The target is autophagy-related protein 8h of Arabidopsis thaliana, a member of the ubiquitin-like ATG8 family.

Target sequence: MGIVVKSFKDQFSSDERLKESNNIIAKYPDRIPVIIEKYSNADLPDMEKNKYLVPRDMTVGHFIHMLSKRMQLDPSKALFVFVHNTLPQTASRMDSLYNTFKEEDGFLYMCYSTEKTFG

The binder is a nanobody that starts as: EVQLVESGGGLVQPGGSLTLSCAASGFTISSNIMAWYRQAPGKKRELVAGITSGGSTKYMDSVKGRFTISRDNAKNSVYLQMNSLRAEDTAVYYCATDLDIEGDDFREPFMDLWGQGTLVTVSS

This is the structural model for those sequences.
């Protein structure tokens, strides 16, 4: 028997999420609120948490490295992180992604997978 | 660019004292847990001391009473005061933090950002 983990959007209403993102930005202006979730059936560990307050100046590559460590992945195992069905460049800053792709609720949504292509 | 930079390592005689510093840049540390880890040659990296955003501290048993972790949020820095040093304290010391603002878990997989390390050698 497995326990289905509800997505962040399934757990909270859009009003609740917007209120939360506004509070985060007001309290922690050097951070961006990121939701990271496993792509459907990816053969990767579930993470204990999916909400991160990521420094604006952090690169995507640094963030991916952090996630790999948290999942205790073998160094040879590939980890791909997507925003709106695209692979961001690893040299991109997290705040650039946030400004481009944040949703109306104020969160940046990303997913992780073992595959380079989304879908 | 986000980073942690350690300094203050060096050669010290047994019984001596040393202060390690860790300066953060690219983000503010005031809401983060901060930790010092160490790794001796051929050994696993181990937690030495941790400090929460609220100032609560944790120490490994072998350093309790000899080492003190502290933070200075105004300087965006964390310190490790090491007293009564012993040969077994010889190691590379690393500063680390969890990106999670509300974190309270010092275990190594939760440390998202690491410094380059500073070498402490305790030898006569």
């Amino acid at each position: 028997m497995g326990i289905v983990v509800k997505s962040f959007k399934d757990q909270f209403s859009s009003d609740e999420r917007l209120k939360e993102s506004n509070n985060i930005i007001a309290k922690y202006p050097d951070r961006i609120p990121v939701i990271i979730e496993k792509y459907s059936n990816a053969d990767l560990p579930d993470m204990e948490k999916n909400k991160y307050l990521v420094p604006r100046d952090m690169t995507v590559g640094h963030f991916i490295h952090m996630l790999s460590k948290r999942m205790q992945l073998d160094p040879s195992k590939a980890l791909f992180v997507f925003v709106h069905n695209t692979l961001p460049q690893t040299a991109s800053r997290m705040d650039s992604l946030y400004n481009t792709f944040k949703e109306e609720d104020g969160f940046l949504y990303m997913c992780y997978s073992t595959e380079k292509t989304f879908g | 660019e986000v980073q942690l930079v350690e300094s203050g390592g060096g050669l010290v005689q047994p019984g001596g004292s040393l202060t390690l510093s860790c300066a953060a840049s690219g983000f503010t540390i005031s809401s983060n847990i901060m930790a010092w880890y160490r790794q001796a040659p051929g050994k696993k990296r181990e937690l030495v001391a941790g400090i929460t955003s609220g100032g609560s501290t944790k120490y490994m048993d072998s350093v309790k009473g000899r080492f003190t972790i502290s933070r200075d949020n105004a300087k965006n820095s964390v310190y490790l005061q090491m007293n009564s040093l012993r040969a077994e304290d010889t190691a590379v010391y690393y500063c680390a933090t969890d990106l999670d603002i509300e974190g309270d878990d010092f275990r190594e997989p939760f440390m998202d950002l690491w410094g380059q390390g500073t070498l402490v050698t305790v030898s006569s």

The target site combines strand residues such as Arg31, Leu53 and Pro55, helical Met66 and Arg70, and loop residues including Tyr28, Asp30 and Lys49. Numbering is sequential along each chain, not by an antibody scheme. All structures and binding changes here are computed predictions, not observations. Each mutant alters the incumbent, the best binder so far.

## Mutant 1

Do alanine in place of Ile33, aspartate in place of Glu102 and aspartate in place of Phe110 cost any binding? No, predicted binding improves, and all three carry forward. Only position 110, in CDR3, steadily touches the target: it stops leaning on Glu48 but keeps a backbone hydrogen bond to Arg70. No single mutation can take the credit.

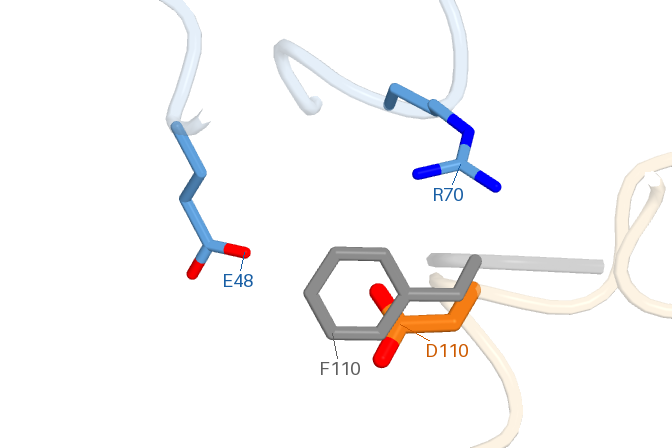
Aspartate in place of Phe110 near target Glu48 and Arg70, with the old side chain gray, the new orange and target residues blue. Only one of the repeated predictions is pictured each time, with dashes for its possible hydrogen bonds; the discussion ignores those that don't recur across predictions.

## Mutant 2

Tryptophan in place of both Phe27 and Asp100, methionine in place of Asp112: gain, loss or wash? A large predicted loss, with no reliable binding arrangement. The aspartates' salt bridges to target Lys49 and Arg70 are plausibly missed, though added bulk may also matter.

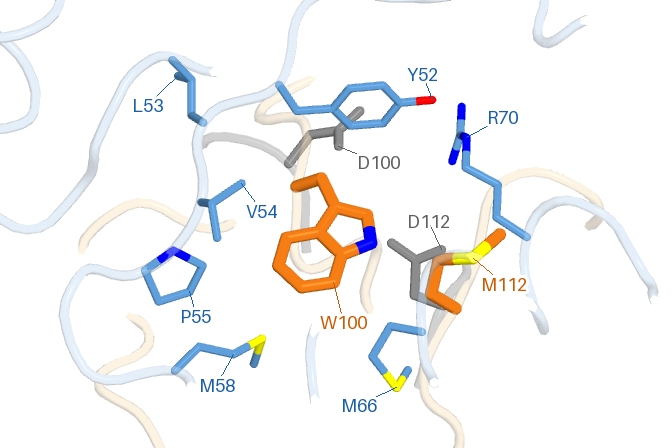
Trp100 and Met112 near target Leu53, Met66 and Arg70, with the old binder laid onto the new pose.

## Mutant 3

Does asparagine in place of Gly103 make a poorer binder? No, a roughly equivalent one is predicted, and the incumbent stays. Neither residue holds a steady target contact from this CDR3 position.

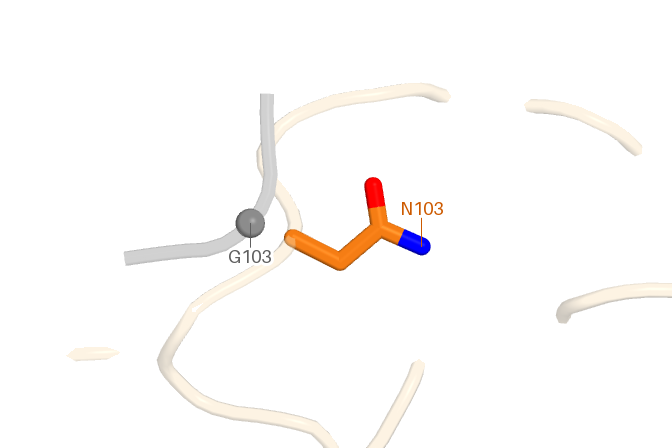
Asparagine in place of Gly103, with no target residue close enough to draw.

## Mutant 4

Do arginine in place of Phe27 and tyrosine in place of both Asp98 and Asp100 disrupt association? Yes, predicted association suffers badly, leaving no convincing complex. In the incumbent, CDR1's Phe27 rests on target Pro55 and the aspartates pair with target Lys49 and Arg70. A more positive binder probably suits this basic patch poorly.

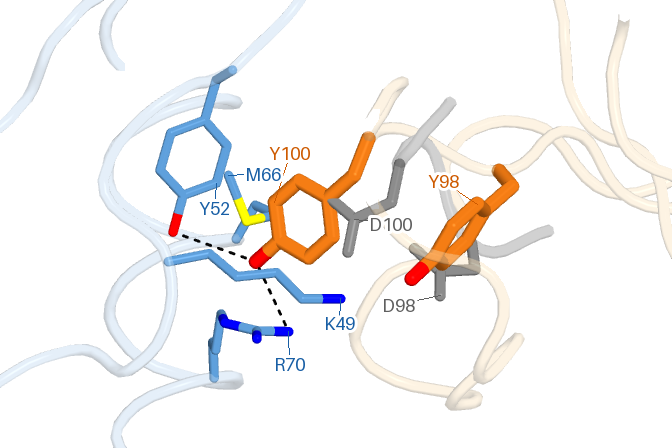
Tyrosines in place of Asp98 and Asp100 near target Lys49 and Arg70.

## Mutant 5

If tyrosine in place of Asp110 is the only difference, does binding stay the same? No, it is predicted to rise slightly, giving a new incumbent. A hydrogen bond to target Glu48, perhaps helped by tyrosine's reach, replaces the backbone bond to target Arg70. Binder Pro109 also meets target Gln72.

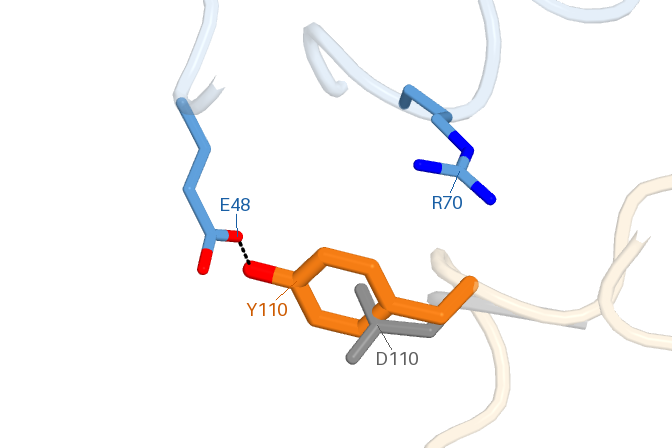
Tyrosine in place of Asp110 near target Glu48 and Arg70.

## Mutant 6

Does proline in place of Ile101 cost anything? No, predicted binding holds about level, and the incumbent stays. Both residues sit against target Tyr28 and Leu53, suggesting that either nonpolar shape serves.

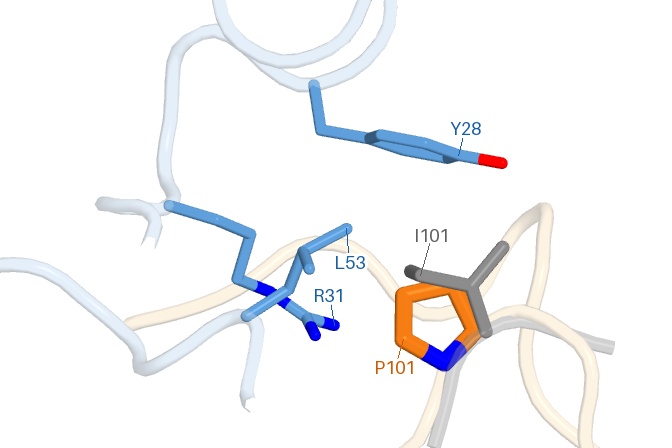
Proline in place of Ile101 near target Tyr28, Arg31 and Leu53.

## Mutant 7

Proline in place of Ile101, asparagine in place of Gly103, isoleucine in place of Met111: gain, loss or wash? A predicted loss. Met111 only grazes target Lys69, isoleucine makes no lasting contact, and binder Leu99 leaves target Pro55. The other two mutations are neutral separately, so suspicion falls on Ile111, without proof.

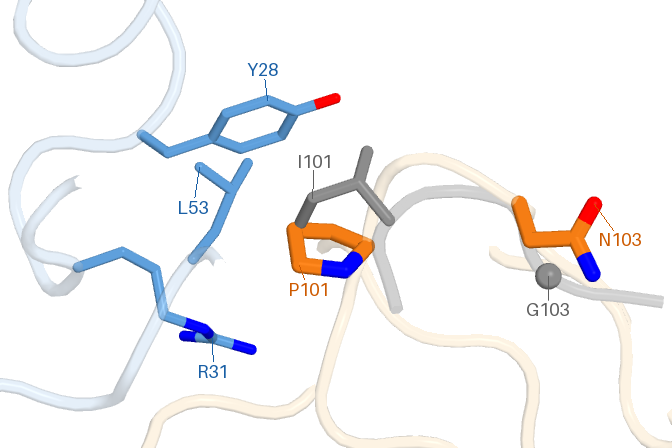
Binder Pro101 and Asn103 with target Tyr28, Arg31 and Leu53.

## Mutant 8

Do proline in place of Ile101, asparagine in place of Gly103 and aspartate in place of Tyr110 make a poorer binder? No, a slightly better one is predicted, and all three carry forward. Pro101 retains the contacts with target Tyr28 and Leu53, while position 110 trades target Glu48 for its earlier backbone bond to Arg70. Binder Val2 and Ser31 gain contacts with target His62 and Tyr28, but also do so in mutant 7, so the contacts leave the improvement unexplained.

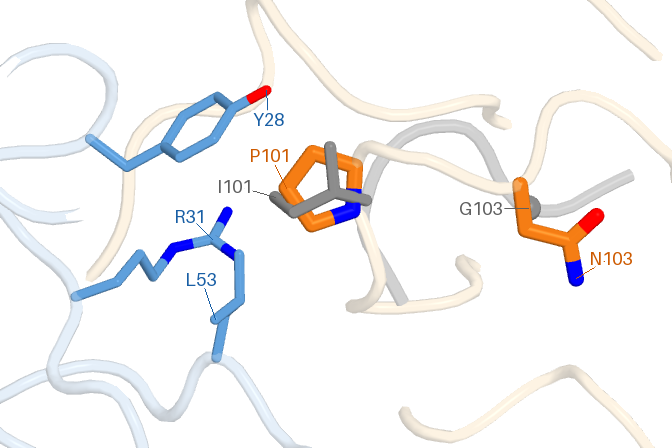
Binder Pro101 and Asn103 with target Tyr28, Arg31 and Leu53.

## Mutant 9

Does tyrosine in place of Asp112 disrupt association? Yes, severely in the prediction, with no dependable placement of the binder. Asp112, in CDR3, bridges target Lys49 and Arg70 while touching Met66. A neutral ring cannot form those salt bridges and may crowd the site.

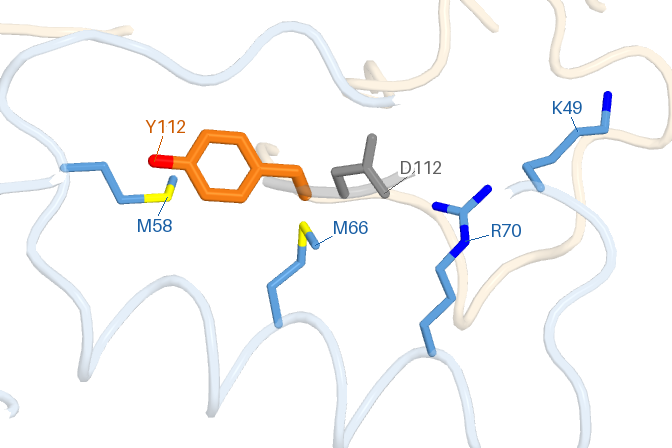
Tyrosine in place of Asp112 near target Lys49, Met66 and Arg70.

## Mutant 10

With arginine in place of Thr28, glutamate in place of Leu99 and leucine in place of Asp112, does binding stay the same? No, predicted binding falls steeply, and no credible complex emerges. Each mutation threatens something: Thr28's hydrogen bonds to target Asp30 and Arg31, Leu99's nonpolar contact with target Pro55, and Asp112's salt bridges. Their effects cannot be separated.

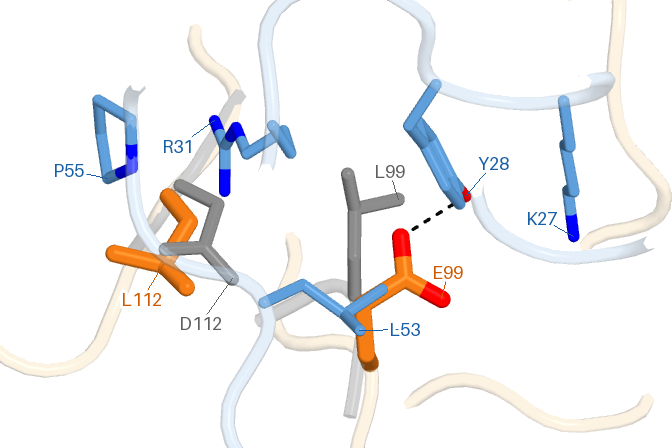
Glu99 and Leu112 with target Tyr28, Arg31 and Pro55, the old binder laid onto the new pose.

## Mutant 11

Does aspartate in place of Asn32 cost anything? Yes, predicted binding drops. This CDR1 residue's hydrogen bond to target Arg31 becomes a salt bridge, but binder Leu99's backbone bond shifts from that arginine to target Leu53, and binder Pro101 leaves target Tyr28. The new charge pair apparently fails to repay the rearrangement.

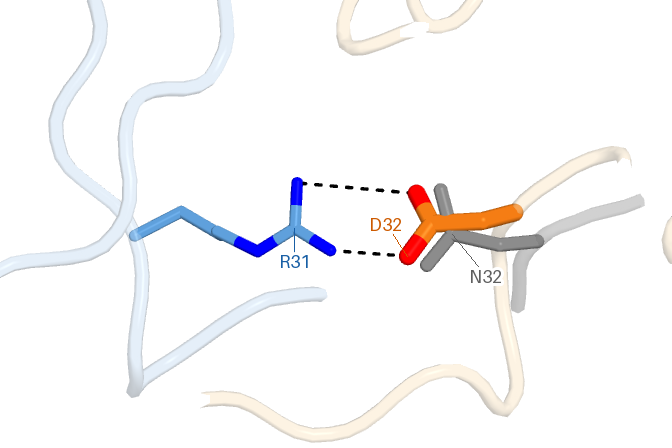
Aspartate in place of Asn32 beside target Arg31.

## Mutant 12

A quick check on serine in place of Asp112: gain, loss or wash? A predicted loss. Serine still touches target Met66 but forfeits the salt bridges to Lys49 and Arg70. Binder Asp110 picks up that arginine, seemingly without making up the difference.

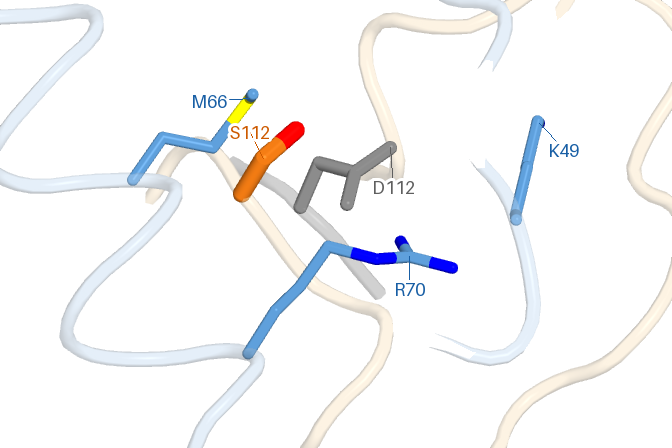
Serine in place of Asp112 near target Lys49, Met66 and Arg70.

## Mutant 13

Does isoleucine in place of Leu99 make a poorer binder? No, a better one is predicted, and it becomes the incumbent. This CDR3 residue keeps its contacts with target Arg31 and Pro55 and adds Met58 and Met66, so branching nearer the backbone seems to fit this hydrophobic patch. Binder Asp100, Asp102 and Asp110 also gain contacts with target Leu53, Tyr28 and Arg70, respectively.

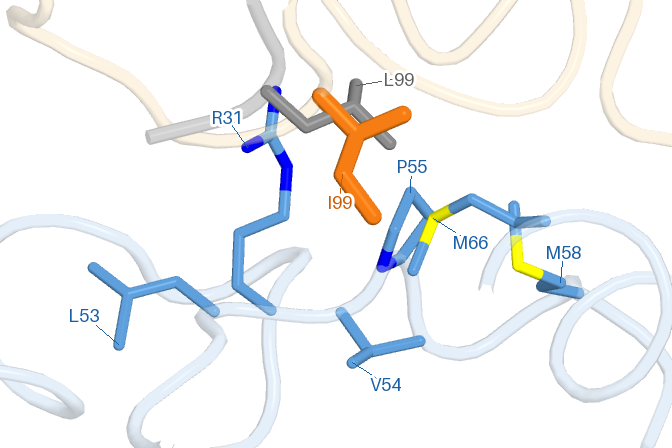
Isoleucine in place of Leu99 near target Pro55, Met58 and Met66.

## Mutant 14

Does isoleucine in place of Asp100 disrupt association? Yes, predicted binding is far worse, and the binder's position becomes uncertain. Asp100 forms a salt bridge with target Lys49 and a hydrogen bond to target Leu53's backbone. A hydrocarbon side chain can supply neither.

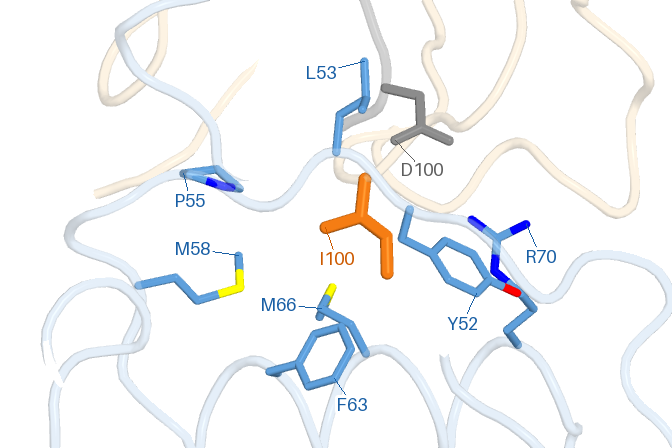
Isoleucine in place of Asp100 near target Leu53, Met66 and Arg70.

## Mutant 15

With leucine in place of Ile99, phenylalanine in place of Asp102 and threonine in place of Arg107, is binding unchanged? No, it is predicted to fall sharply, with no trustworthy fit. Leucine undoes an earlier gain, and phenylalanine cannot reproduce Asp102's salt bridge to target Lys27 or hydrogen bond to Tyr28. Binder Arg107 only brushes target Glu48. Any of the three may contribute.

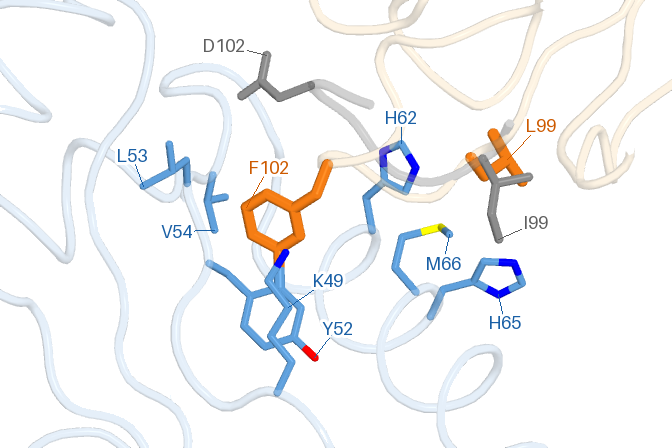
Phe102 and Leu99 with target Lys49, Leu53 and Met66, the old binder laid onto the new pose.

## Mutant 16

Does threonine in place of Arg107 cost anything on its own? Yes, predicted binding weakens. Arg107 has only its faint contact with target Glu48 to lose, but binder Asp100 and Asp102 shed polar bonds to target Leu53, Lys27 and Tyr28. The arginine may help hold CDR3 in shape.

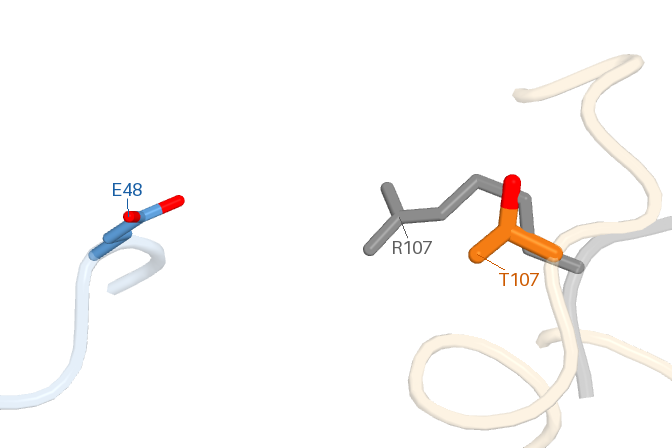
Threonine in place of Arg107 with target Glu48.

## Mutant 17

Valine in place of Asp112: gain, loss or wash? A large predicted loss, without a clear bound arrangement. Valine cannot keep the salt bridge to target Arg70. Serine's milder penalty suggests that polarity or small size matters alongside charge.

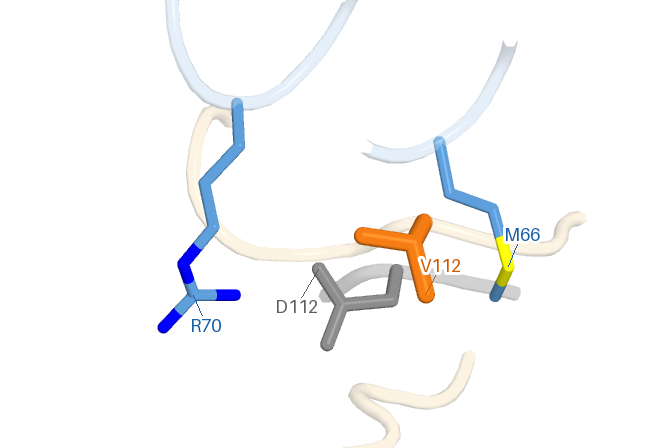
Valine in place of Asp112 near target Met66 and Arg70.

## What the target wants

Mutant 13 is the best design, predicted to bind far better than the start, with moderate confidence in its interface. It carries the new residues Ala33, Ile99, Pro101, Asp102, Asn103 and Asp110.

Final sequence: EVQLVESGGGLVQPGGSLTLSCAASGFTISSNAMAWYRQAPGKKRELVAGITSGGSTKYMDSVKGRFTISRDNAKNSVYLQMNSLRAEDTAVYYCATDIDPDNDDFREPDMDLWGQGTLVTVSS

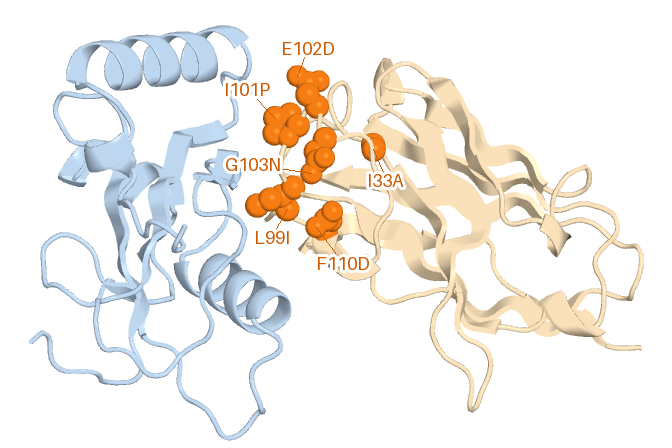
The final complex, with the target pale blue, the binder pale orange and side chains that differ from the start as orange spheres.

The predictions favor an acidic CDR3 with a compact nonpolar center. Binder aspartates 98, 100, 110 and 112 engage the target's Lys49 and Arg70 patch, and Asp102 reaches target Lys27. The evidence is strongest at 100 and 112, whereas 110 also accepts tyrosine. Position 99 prefers isoleucine to leucine against target Pro55, Met58 and Met66, and 101 takes proline or isoleucine against target Tyr28 and Leu53. Outside CDR3, binder Val2 and Phe27 cover target Pro55, while binder Thr28 and Asn32 hydrogen-bond to target Asp30 and Arg31.

The predictions argue against neutral replacements at binder positions 100 and 112, especially bulky or hydrophobic ones. They also disfavor aspartate at 32, despite its salt bridge, and threonine at 107, although the arginine there scarcely meets the target.